Mutational analysis of a nanobody designed against a DUF6998 protein

The target is a DUF6998 domain-containing protein from the Bacillus cereus group, possibly a single domain of it, with the sequence: MLSEEDYDNMTVAEGLEHYSRLMKMFRKKGVIRTNMLVGDMGEYIAVEHYNATSSLPNLRLVEIGAKDIDAISDTNERYSIKASSGSATGIFKGLNPPNSNLPEGKKFEYAIVVLFNDDMKLRAIYEFDWQSFLEVKLWSNTHTAWYINISEKSKRKSKIIYER

The starting binder is a nanobody (VHH) of 118 residues: QVQLQESGGGLVQAGGSLRLSCAASGYSIDDFAMGWYRQAPGKEREFVAAIIFWDVTSYADSVKGRFTISRDNAKNTVYLQMNSLKPEDTAVYYCAARLYGERGFYYWGQGTQVTVSS

Backbone model:
């Protein structure tokens, strides 16, 4: 068993590796019946990847509980970051439903979609500007909200930031 | 403080290959986004490649397909394999490290010269 000191001395990379292995084991044993939550991991790796890549803007995560956005660039562009272990994201809140007569105000300048494989390793990162997001978003009747599904069609509307 | 020492530079003919190494000391490279930058005479330092945890990599467009960044955590070392070198790749190459969670603050090595002759 690892001690508290062992955990305190762990690198982020070591911790993520242990976390991924535990989630895989829980899924294999049936403890987790739904998809694993990858949201925080997706936000973290997207921000670190952008910040390591000179041609991309530097991002910082916003405070927990902020509405509708997850990160802000040094030039104050607003980013929504969604992650998935499949091809479909979680929902984007605060948007008008289909056929609404209400004006749709811009909620963010960019959406980032982070995909993980079954081993909880990074598979891809895609960026959609607001217009491209509006073109690719799909309605979920079950969740009564919009989401993105990554397909060959929607990828053509994105900037490909990373693919394994 | 992490200290970075580059090696492996030299003179090479166009079309040739070199492998740069960056040995880190003082801290584990596991805590850092690691990268390579270069600066040609009279030009600004430019991004070449980066690697973060899970070996997620990124590259400048000018080097994609020719250069490969990698790391060996056991040796606390980052590498840049440079293939199909062009005279335009002539520069001083710098290893850089940024602690995860920090923005825009890098520790730098002293650099190693790469010269590609035609």
């Amino acid at each position: 068993m690892l001690s508290e000191e062992d955990y305190d001395n762990m690198t982020v990379a070591e911790g993520l590796e242990h976390y991924s292995r535990l989630m895989k084991m829980f899924r294999k044993k049936g403890v987790i019946r739904t998809n694993m939550l990858v949201g925080d991991m997706g936000e973290y790796i997207a921000v670190e990847h952008y910040n390591a890549t000179s041609s991309l803007p530097n991002l910082r995560l916003v405070e927990i509980g902020a509405k509708d956005i997850d990160a802000i660039s040094d030039t104050n562009e607003r980013y929504s970051i969604k992650a998935s272990s499949g091809s479909a994201t979680g929902i984007f809140k605060g948007l008008n439903p289909p056929n609404s007569n209400l004006p749709e105000g811009k909620k963010f300048e960019y959406a980032i979609v982070v995909l993980f494989n079954d081993d909880m390793k990074l598979r891809a990162i895609y960026e959609f500007d607001w217009q491209s997001f509006l073109e690719v978003k799909l309605w979920s009747n079950t969740h009564t909200a919009w989401y993105i599904n990554i397909s060959e069609k929607s990828k053509r509307k994105s900037k490909i930031i990373y693919e394994r | 403080q992490v200290q970075l020492q580059e090696s492996g530079g030299g003179l090479v003919q166009a079309g040739g290959s070199l492998r740069l190494s960056c040995a880190a000391s003082g801290y584990s490279i596991d805590d850092f986004a690691m990268g390579w930058y270069r600066q040609a005479p009279g030009k600004e330092r430019e991004f070449v490649a980066a690697i973060i945890f899970w070996d997620v990599t990124s590259y400048a467009d000018s080097v994609k397909g020719r250069f490969t960044i990698s790391r060996d955590n056991a040796k606390n070392t980052v590498y840049l394999q440079m293939n199909s070198l062009k005279p335009e790749d002539t520069a001083v190459y710098y290893c850089a490290a940024r602690l995860y969670g920090e923005r825009g603050f890098y520790y730098w090595g002293q650099g190693t010269q790469v010269t590609v002759s035609s």

The site is mainly helical. Target residues Leu16, Met41, Tyr44 and Ile45 form a hydrophobic patch that meets the binder's CDR2, while the neighbouring Glu48 faces both CDR2 and CDR3. Target loops around Thr11, Thr53 and Leu122 border this surface. Residues are numbered sequentially along each chain, without an antibody numbering scheme.

The structures and outcomes described here are all computed, and none is measured. In each round, a script mutates the best design so far, called the baseline, and the variant is compared with it.

Round 1 tests Y100L+Y106F in CDR3. The binder's Tyr100 lies against target Glu48, and Tyr106 only grazes target Asn51 and Ala52. The pair is predicted to be deleterious. No reliable binding pose emerges, so new contacts cannot be assigned. Leucine may cover Glu48 less well than a flat ring, although the second mutation could also contribute.

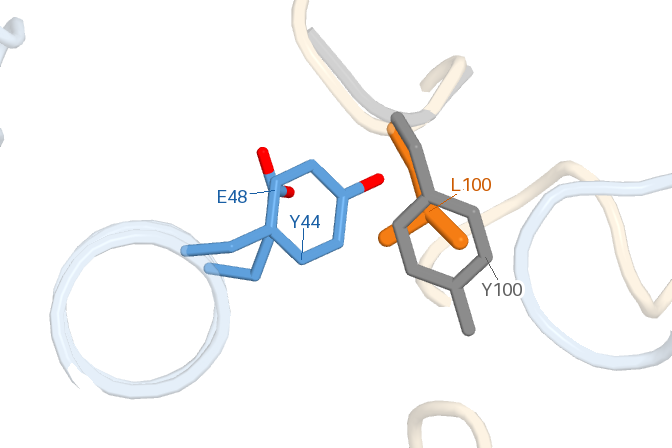
Y100L beside target Tyr44 and Glu48, with the old side chain in gray, the new one in orange and target residues in blue. Each close-up shows one of several predicted models, with close polar atoms joined by dashes; a bond that most other predictions lack is treated as absent in the text.

Round 2 introduces G101Y+R103G. The backbone of binder Gly101 hydrogen-bonds to target Glu48, while Arg103 forms a salt bridge with target Asp74 but sits against the similarly charged Arg60. Predicted affinity falls sharply, and the placement of the nanobody becomes uncertain. A bulky ring at position 101 may crowd the backbone's approach to Glu48, and the new glycine may loosen the loop.

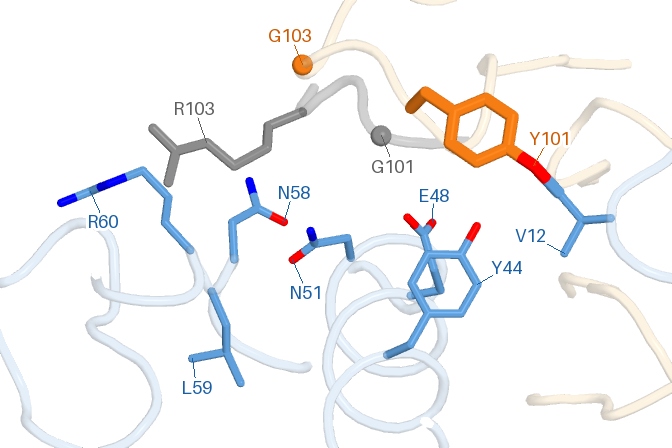
G101Y+R103G with target residues including Tyr44, Glu48 and Arg60.

In round 3, V56I+T57A alters CDR2, where Val56 rests on target His49, Leu122 and Tyr162, and Thr57 brushes His49 and Tyr162. Predicted binding is improved, and this variant becomes the baseline. Both new residues keep the same partners. Isoleucine's extra carbon plausibly fills this largely hydrophobic corner more completely, but its effect cannot be separated from that of Ala57.

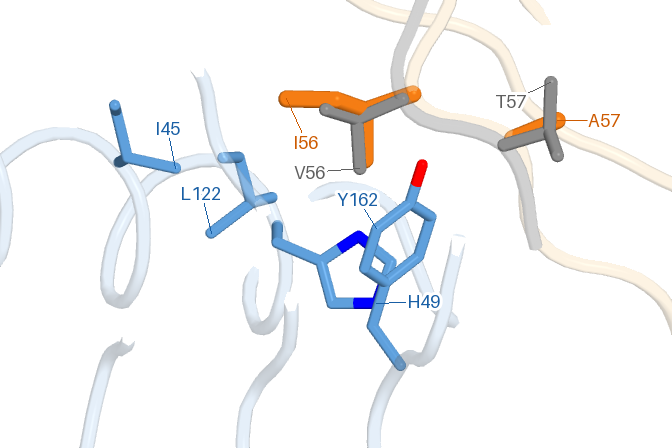
V56I+T57A near target Ile45, His49, Leu122 and Tyr162.

Round 4 combines A50R+R98F. The binder's Ala50 packs against target Ala52, and Arg98 pairs with target Glu48 while touching Asn51. This variant is predicted to bind far worse and has no dependable pose. Either mutation could account for this: phenylalanine cannot form the salt bridge, and arginine is probably too large for a space where alanine meets alanine.

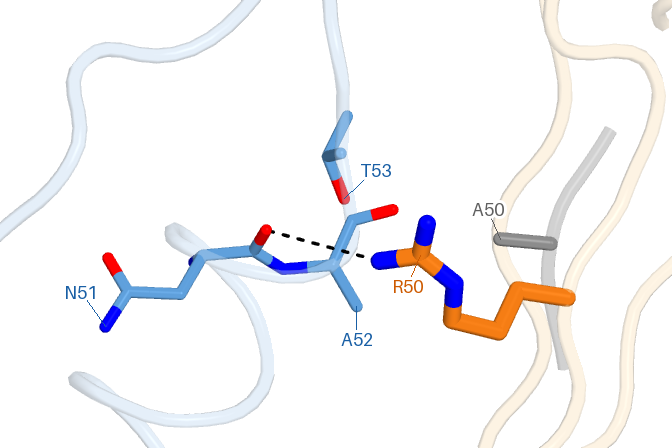
A50R beside target Asn51, Ala52 and Thr53.

Round 5 applies D31R+F53N+Y100M. Binder Asp31 makes only marginal contact with target Thr11, Phe53 nestles among target Ala13, Leu16, Tyr44, Ile45 and Glu48, and Tyr100 covers Glu48. Together the mutations are predicted to diminish binding greatly. The complex is too uncertain to interpret, but replacing Phe53 with a small polar residue in such hydrophobic surroundings is a likely cost, perhaps compounded by losing the Tyr100 ring.

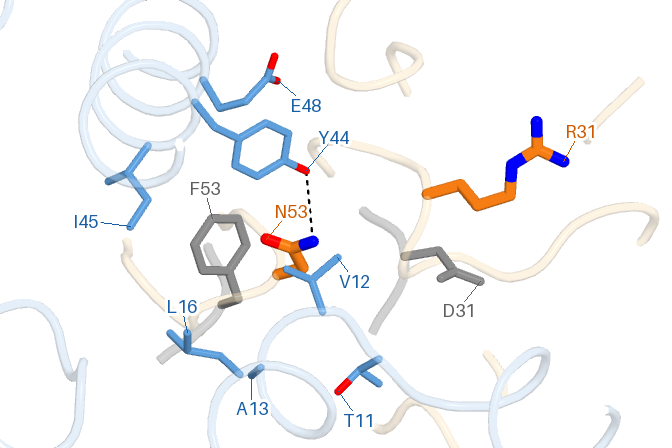
D31R+F53N with target residues including Thr11, Leu16, Tyr44 and Ile45.

Round 6 makes R98K+G101N, changing the two binder residues that hold target Glu48 through a salt bridge and a backbone hydrogen bond. Predicted affinity rises, and both mutations are carried forward. Lys98 preserves the salt bridge and the contact with Asn51, while Asn101 keeps the backbone bond and adds a hydrogen bond to target Tyr44. Binder Phe53 also reaches target Val12, and Phe105 settles on target Ala52. The added hydrogen bond is an attractive explanation, though neither mutation is tested alone.

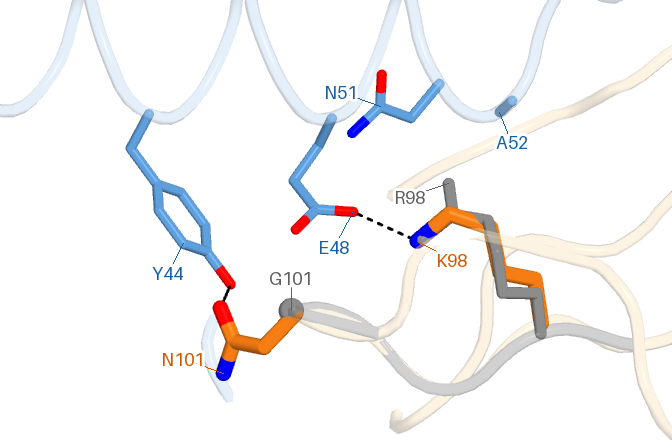
R98K+G101N near target Tyr44, Glu48, Asn51 and Ala52.

Round 7 examines M34L+S58G+R103S. Binder Met34 has no stable contact with the target, and Ser58 hydrogen-bonds to target Thr53. Arg103 now bonds to the backbone of target Leu59 as well as pairing with Asp74, still close to Arg60. The combination is predicted to be neutral, so the baseline stands. Leu34 stays out of the interface, Gly58 and Ser103 touch the target only lightly, and framework Tyr37 gains packing and a hydrogen bond with target Ser54. The lost bonds may be offset by this gain and by relief of the repulsion from Arg60.

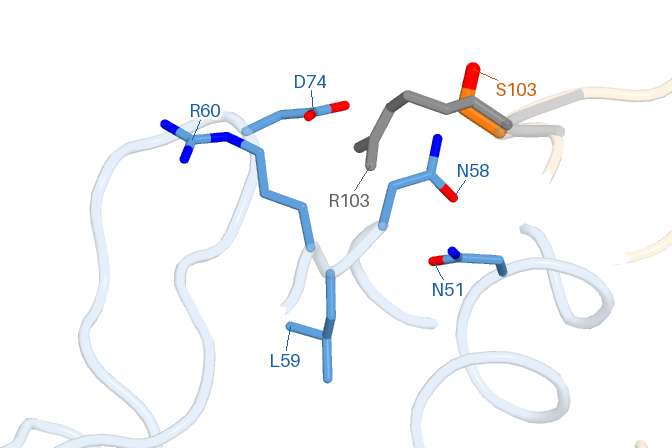
R103S with target Asn51, Asn58, Leu59, Arg60 and Asp74.

In round 8, D31N+Y100R replaces the binder aspartate that skims target Thr11 and the tyrosine lying on target Glu48. Predicted binding is strongly reduced, with no well-defined pose. Although arginine might seem a natural partner for glutamate, Lys98 already supplies that charge, and position 100 may instead need tyrosine's broad ring. A contribution from Asn31 cannot be excluded.

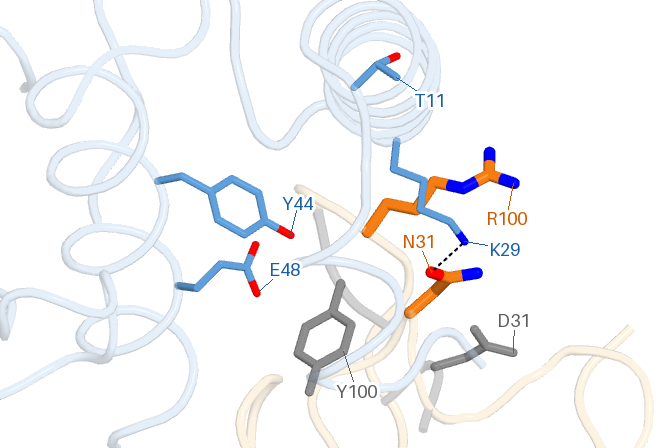
D31N+Y100R with target Thr11, Lys29, Tyr44 and Glu48.

Round 9 tests D30I+S58Y. Binder Asp30 hydrogen-bonds to target Thr11, near the similarly charged Glu14, and Ser58 bonds to and packs against target Thr53. The mutations are predicted to be highly deleterious, and the nanobody finds no convincing position. Since glycine is tolerated at position 58 in round 7, tyrosine's bulk is a likelier problem than the loss of the serine hydroxyl. Isoleucine also forfeits Asp30's side-chain hydrogen bonding.

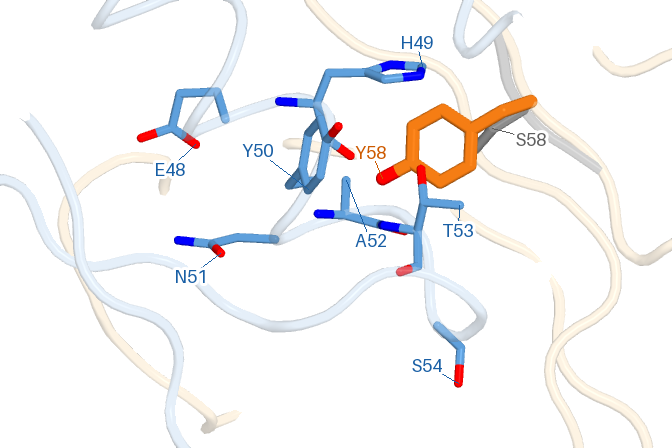
S58Y, laid onto the earlier design's pose, near target His49, Ala52, Thr53 and Ser54.

Round 10 pairs S58Y+F105W, at binder positions that touch target Thr53 and Ala52, respectively. Predicted affinity drops steeply, again without a trustworthy pose. The same result with a different partner mutation strengthens the suspicion that tyrosine does not fit at position 58, although tryptophan may cause crowding of its own.

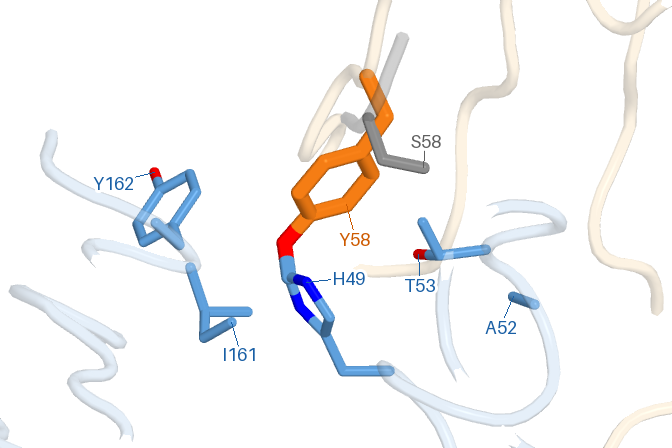
S58Y with target His49, Ala52, Thr53, Ile161 and Tyr162.

Round 11 introduces R103S+F105Y. Binder Arg103 reaches target Leu59 and Asp74 beside Arg60, and Phe105 rests on target Ala52. Predicted binding is essentially unchanged, and the baseline is retained. Tyr105 keeps the packing and adds a hydrogen bond to the Ala52 backbone, while Ser103 only grazes target Asn51 and Asn58. Binder Tyr37 gains contact with target Ser54, but Trp54 loses contact with target Leu122. These gains and losses appear to balance.

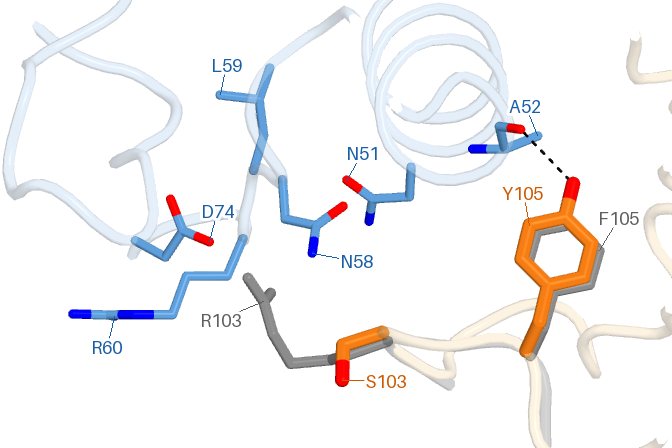
R103S+F105Y with target residues including Ala52, Arg60 and Asp74.

Round 12 applies I52V+Y100H+F105N. The binder's Ile52 packs against target Glu48 and His49, Tyr100 against Glu48, and Phe105 against Ala52. The variant is predicted to bind much worse, and its pose is unresolved. Every mutation here shrinks a packing side chain, so a cumulative loss of buried surface along the target helix is plausible.

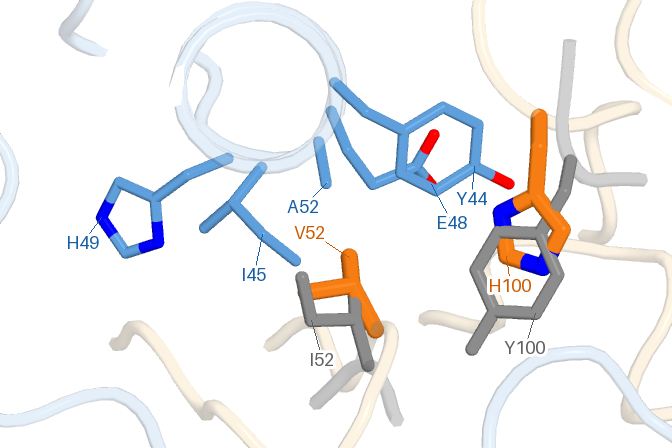
I52V+Y100H near target Tyr44, Ile45, Glu48, His49 and Ala52.

In round 13, A57I+K98P replaces a binder alanine at the edge of target His49 and Tyr162, together with the lysine that pairs with target Glu48. Predicted affinity falls markedly, leaving no credible pose. Proline removes the positive charge and constrains the backbone at the base of CDR3. As in round 4, the missing salt bridge is a likely cause, though it is not isolated.

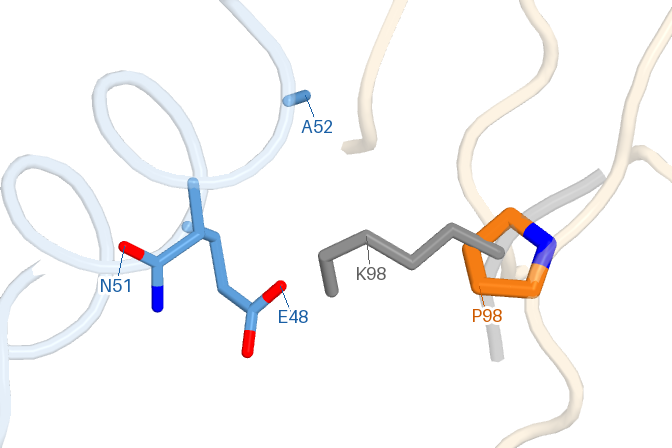
K98P, laid onto the earlier design's pose, beside target Glu48, Asn51 and Ala52.

Round 14 combines R103S+F105Y+Y106G. Binder Arg103 engages target Leu59 and Asp74, Phe105 lies on target Ala52, and Tyr106 has no persistent target contact in this baseline. The combination is predicted to boost binding, and all three mutations are adopted. As in round 11, Ser103 makes only light contact, Tyr105 bonds to the Ala52 backbone and Tyr37 meets target Ser54, but this time Trp54 keeps its contact with Leu122. Y106G is the only sequence difference between those rounds, so it appears to provide the gain in this context. Gly106 has no steady contacts to explain this, and may act indirectly by letting CDR3 settle.

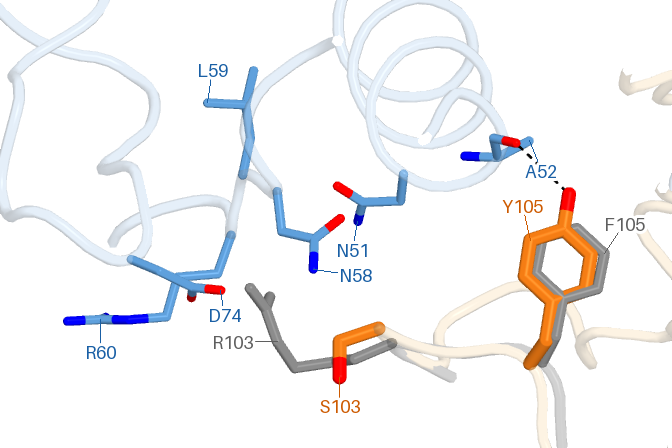
R103S+F105Y with target Asn51, Ala52, Asn58, Leu59, Arg60 and Asp74.

Round 15 tests F53I+S58K+K98R. Binder Phe53 occupies the target's hydrophobic patch, Ser58 bonds to target Thr53, and Lys98 pairs with target Glu48. Predicted binding is greatly reduced, and no pose can be assigned with confidence. Arginine forms the salt bridge in the starting design, so suspicion falls mainly on the lost ring at position 53 and the long side chain at position 58.

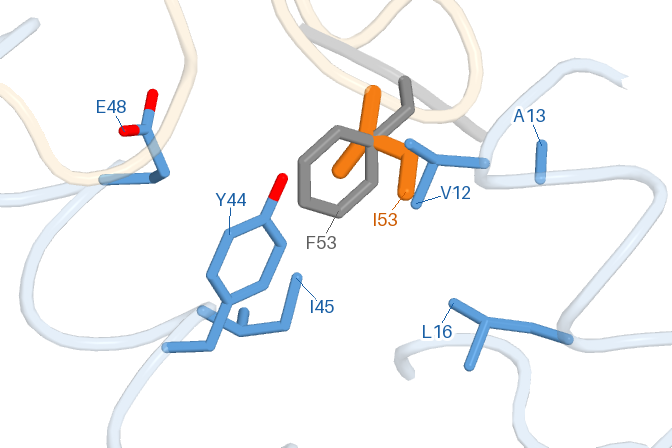
F53I among target Val12, Ala13, Leu16, Tyr44, Ile45 and Glu48.

Round 16 makes F53I+N101H. Binder Phe53 touches target Ala13, Leu16, Tyr44, Ile45 and Glu48, while Asn101 hydrogen-bonds to Tyr44 and, through its backbone, to Glu48. The pair is predicted to be strongly deleterious. Ile53 reaches only target Val12 and Ala13, and His101 keeps the backbone bond but merely packs against Tyr44. Binder Tyr37, Trp54 and Ile56 lose their respective contacts with target Ser54, Leu122 and His49, while Asp31 and Ser103 gain packing on Thr11 and Asn58. Isoleucine seems unable to fill the space of the phenylalanine ring, though the lost Tyr44 bond may share responsibility.

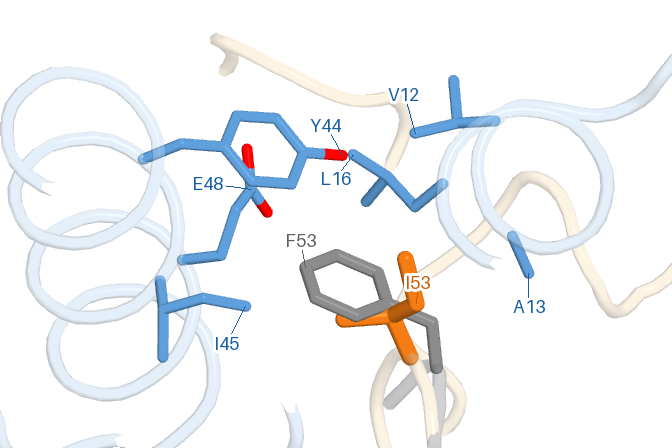
F53I near target Val12, Ala13, Leu16, Tyr44, Ile45 and Glu48.

The best design overall comes from round 14 and carries V56I+T57A+R98K+G101N+R103S+F105Y+Y106G. It has a confidently modelled interface and is predicted to bind far better than the starting nanobody. Its sequence is: QVQLQESGGGLVQAGGSLRLSCAASGYSIDDFAMGWYRQAPGKEREFVAAIIFWDIASYADSVKGRFTISRDNAKNTVYLQMNSLKPEDTAVYYCAAKLYNESGYGYWGQGTQVTVSS

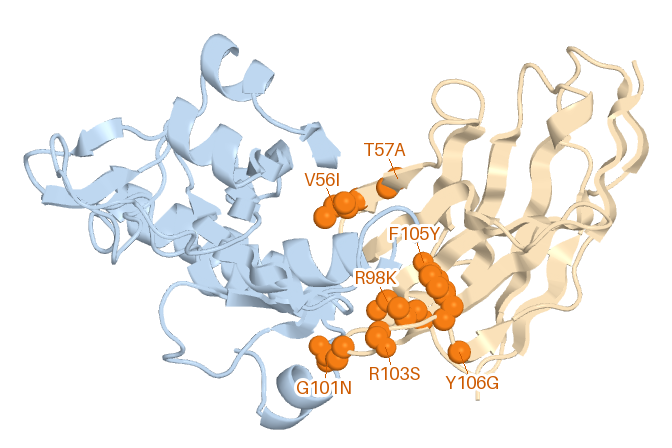
The final complex, with the target in pale blue, the binder in pale orange and side chains that differ from the start as orange spheres.

For this target, the predictions favor a hydrophobic CDR2 alongside a CDR3 that satisfies target Glu48. Binder Phe53 and the unmutated Trp54 cover the patch around target Leu16 and Ile45, flanked by Ile52 and Ile56 against His49. Around Glu48, the preferred arrangement is a positive residue at binder position 98, tyrosine at 100, and asparagine at 101, which also bonds to target Tyr44. At the margins, the models favor Asp30 on target Thr11, an aromatic residue at 105 on target Ala52, and small residues at 50, 58 and, alongside Ser103 and Tyr105, at 106. The salt bridge from Arg103 appears dispensable.

The predictions argue against removing the ring at binder position 53, replacing Tyr100, losing the charge at 98, or placing bulky side chains at 50, 58 or 101. Because these mutations are only seen in combinations, the warnings are firmest where the pattern recurs, at positions 53, 58 and 100.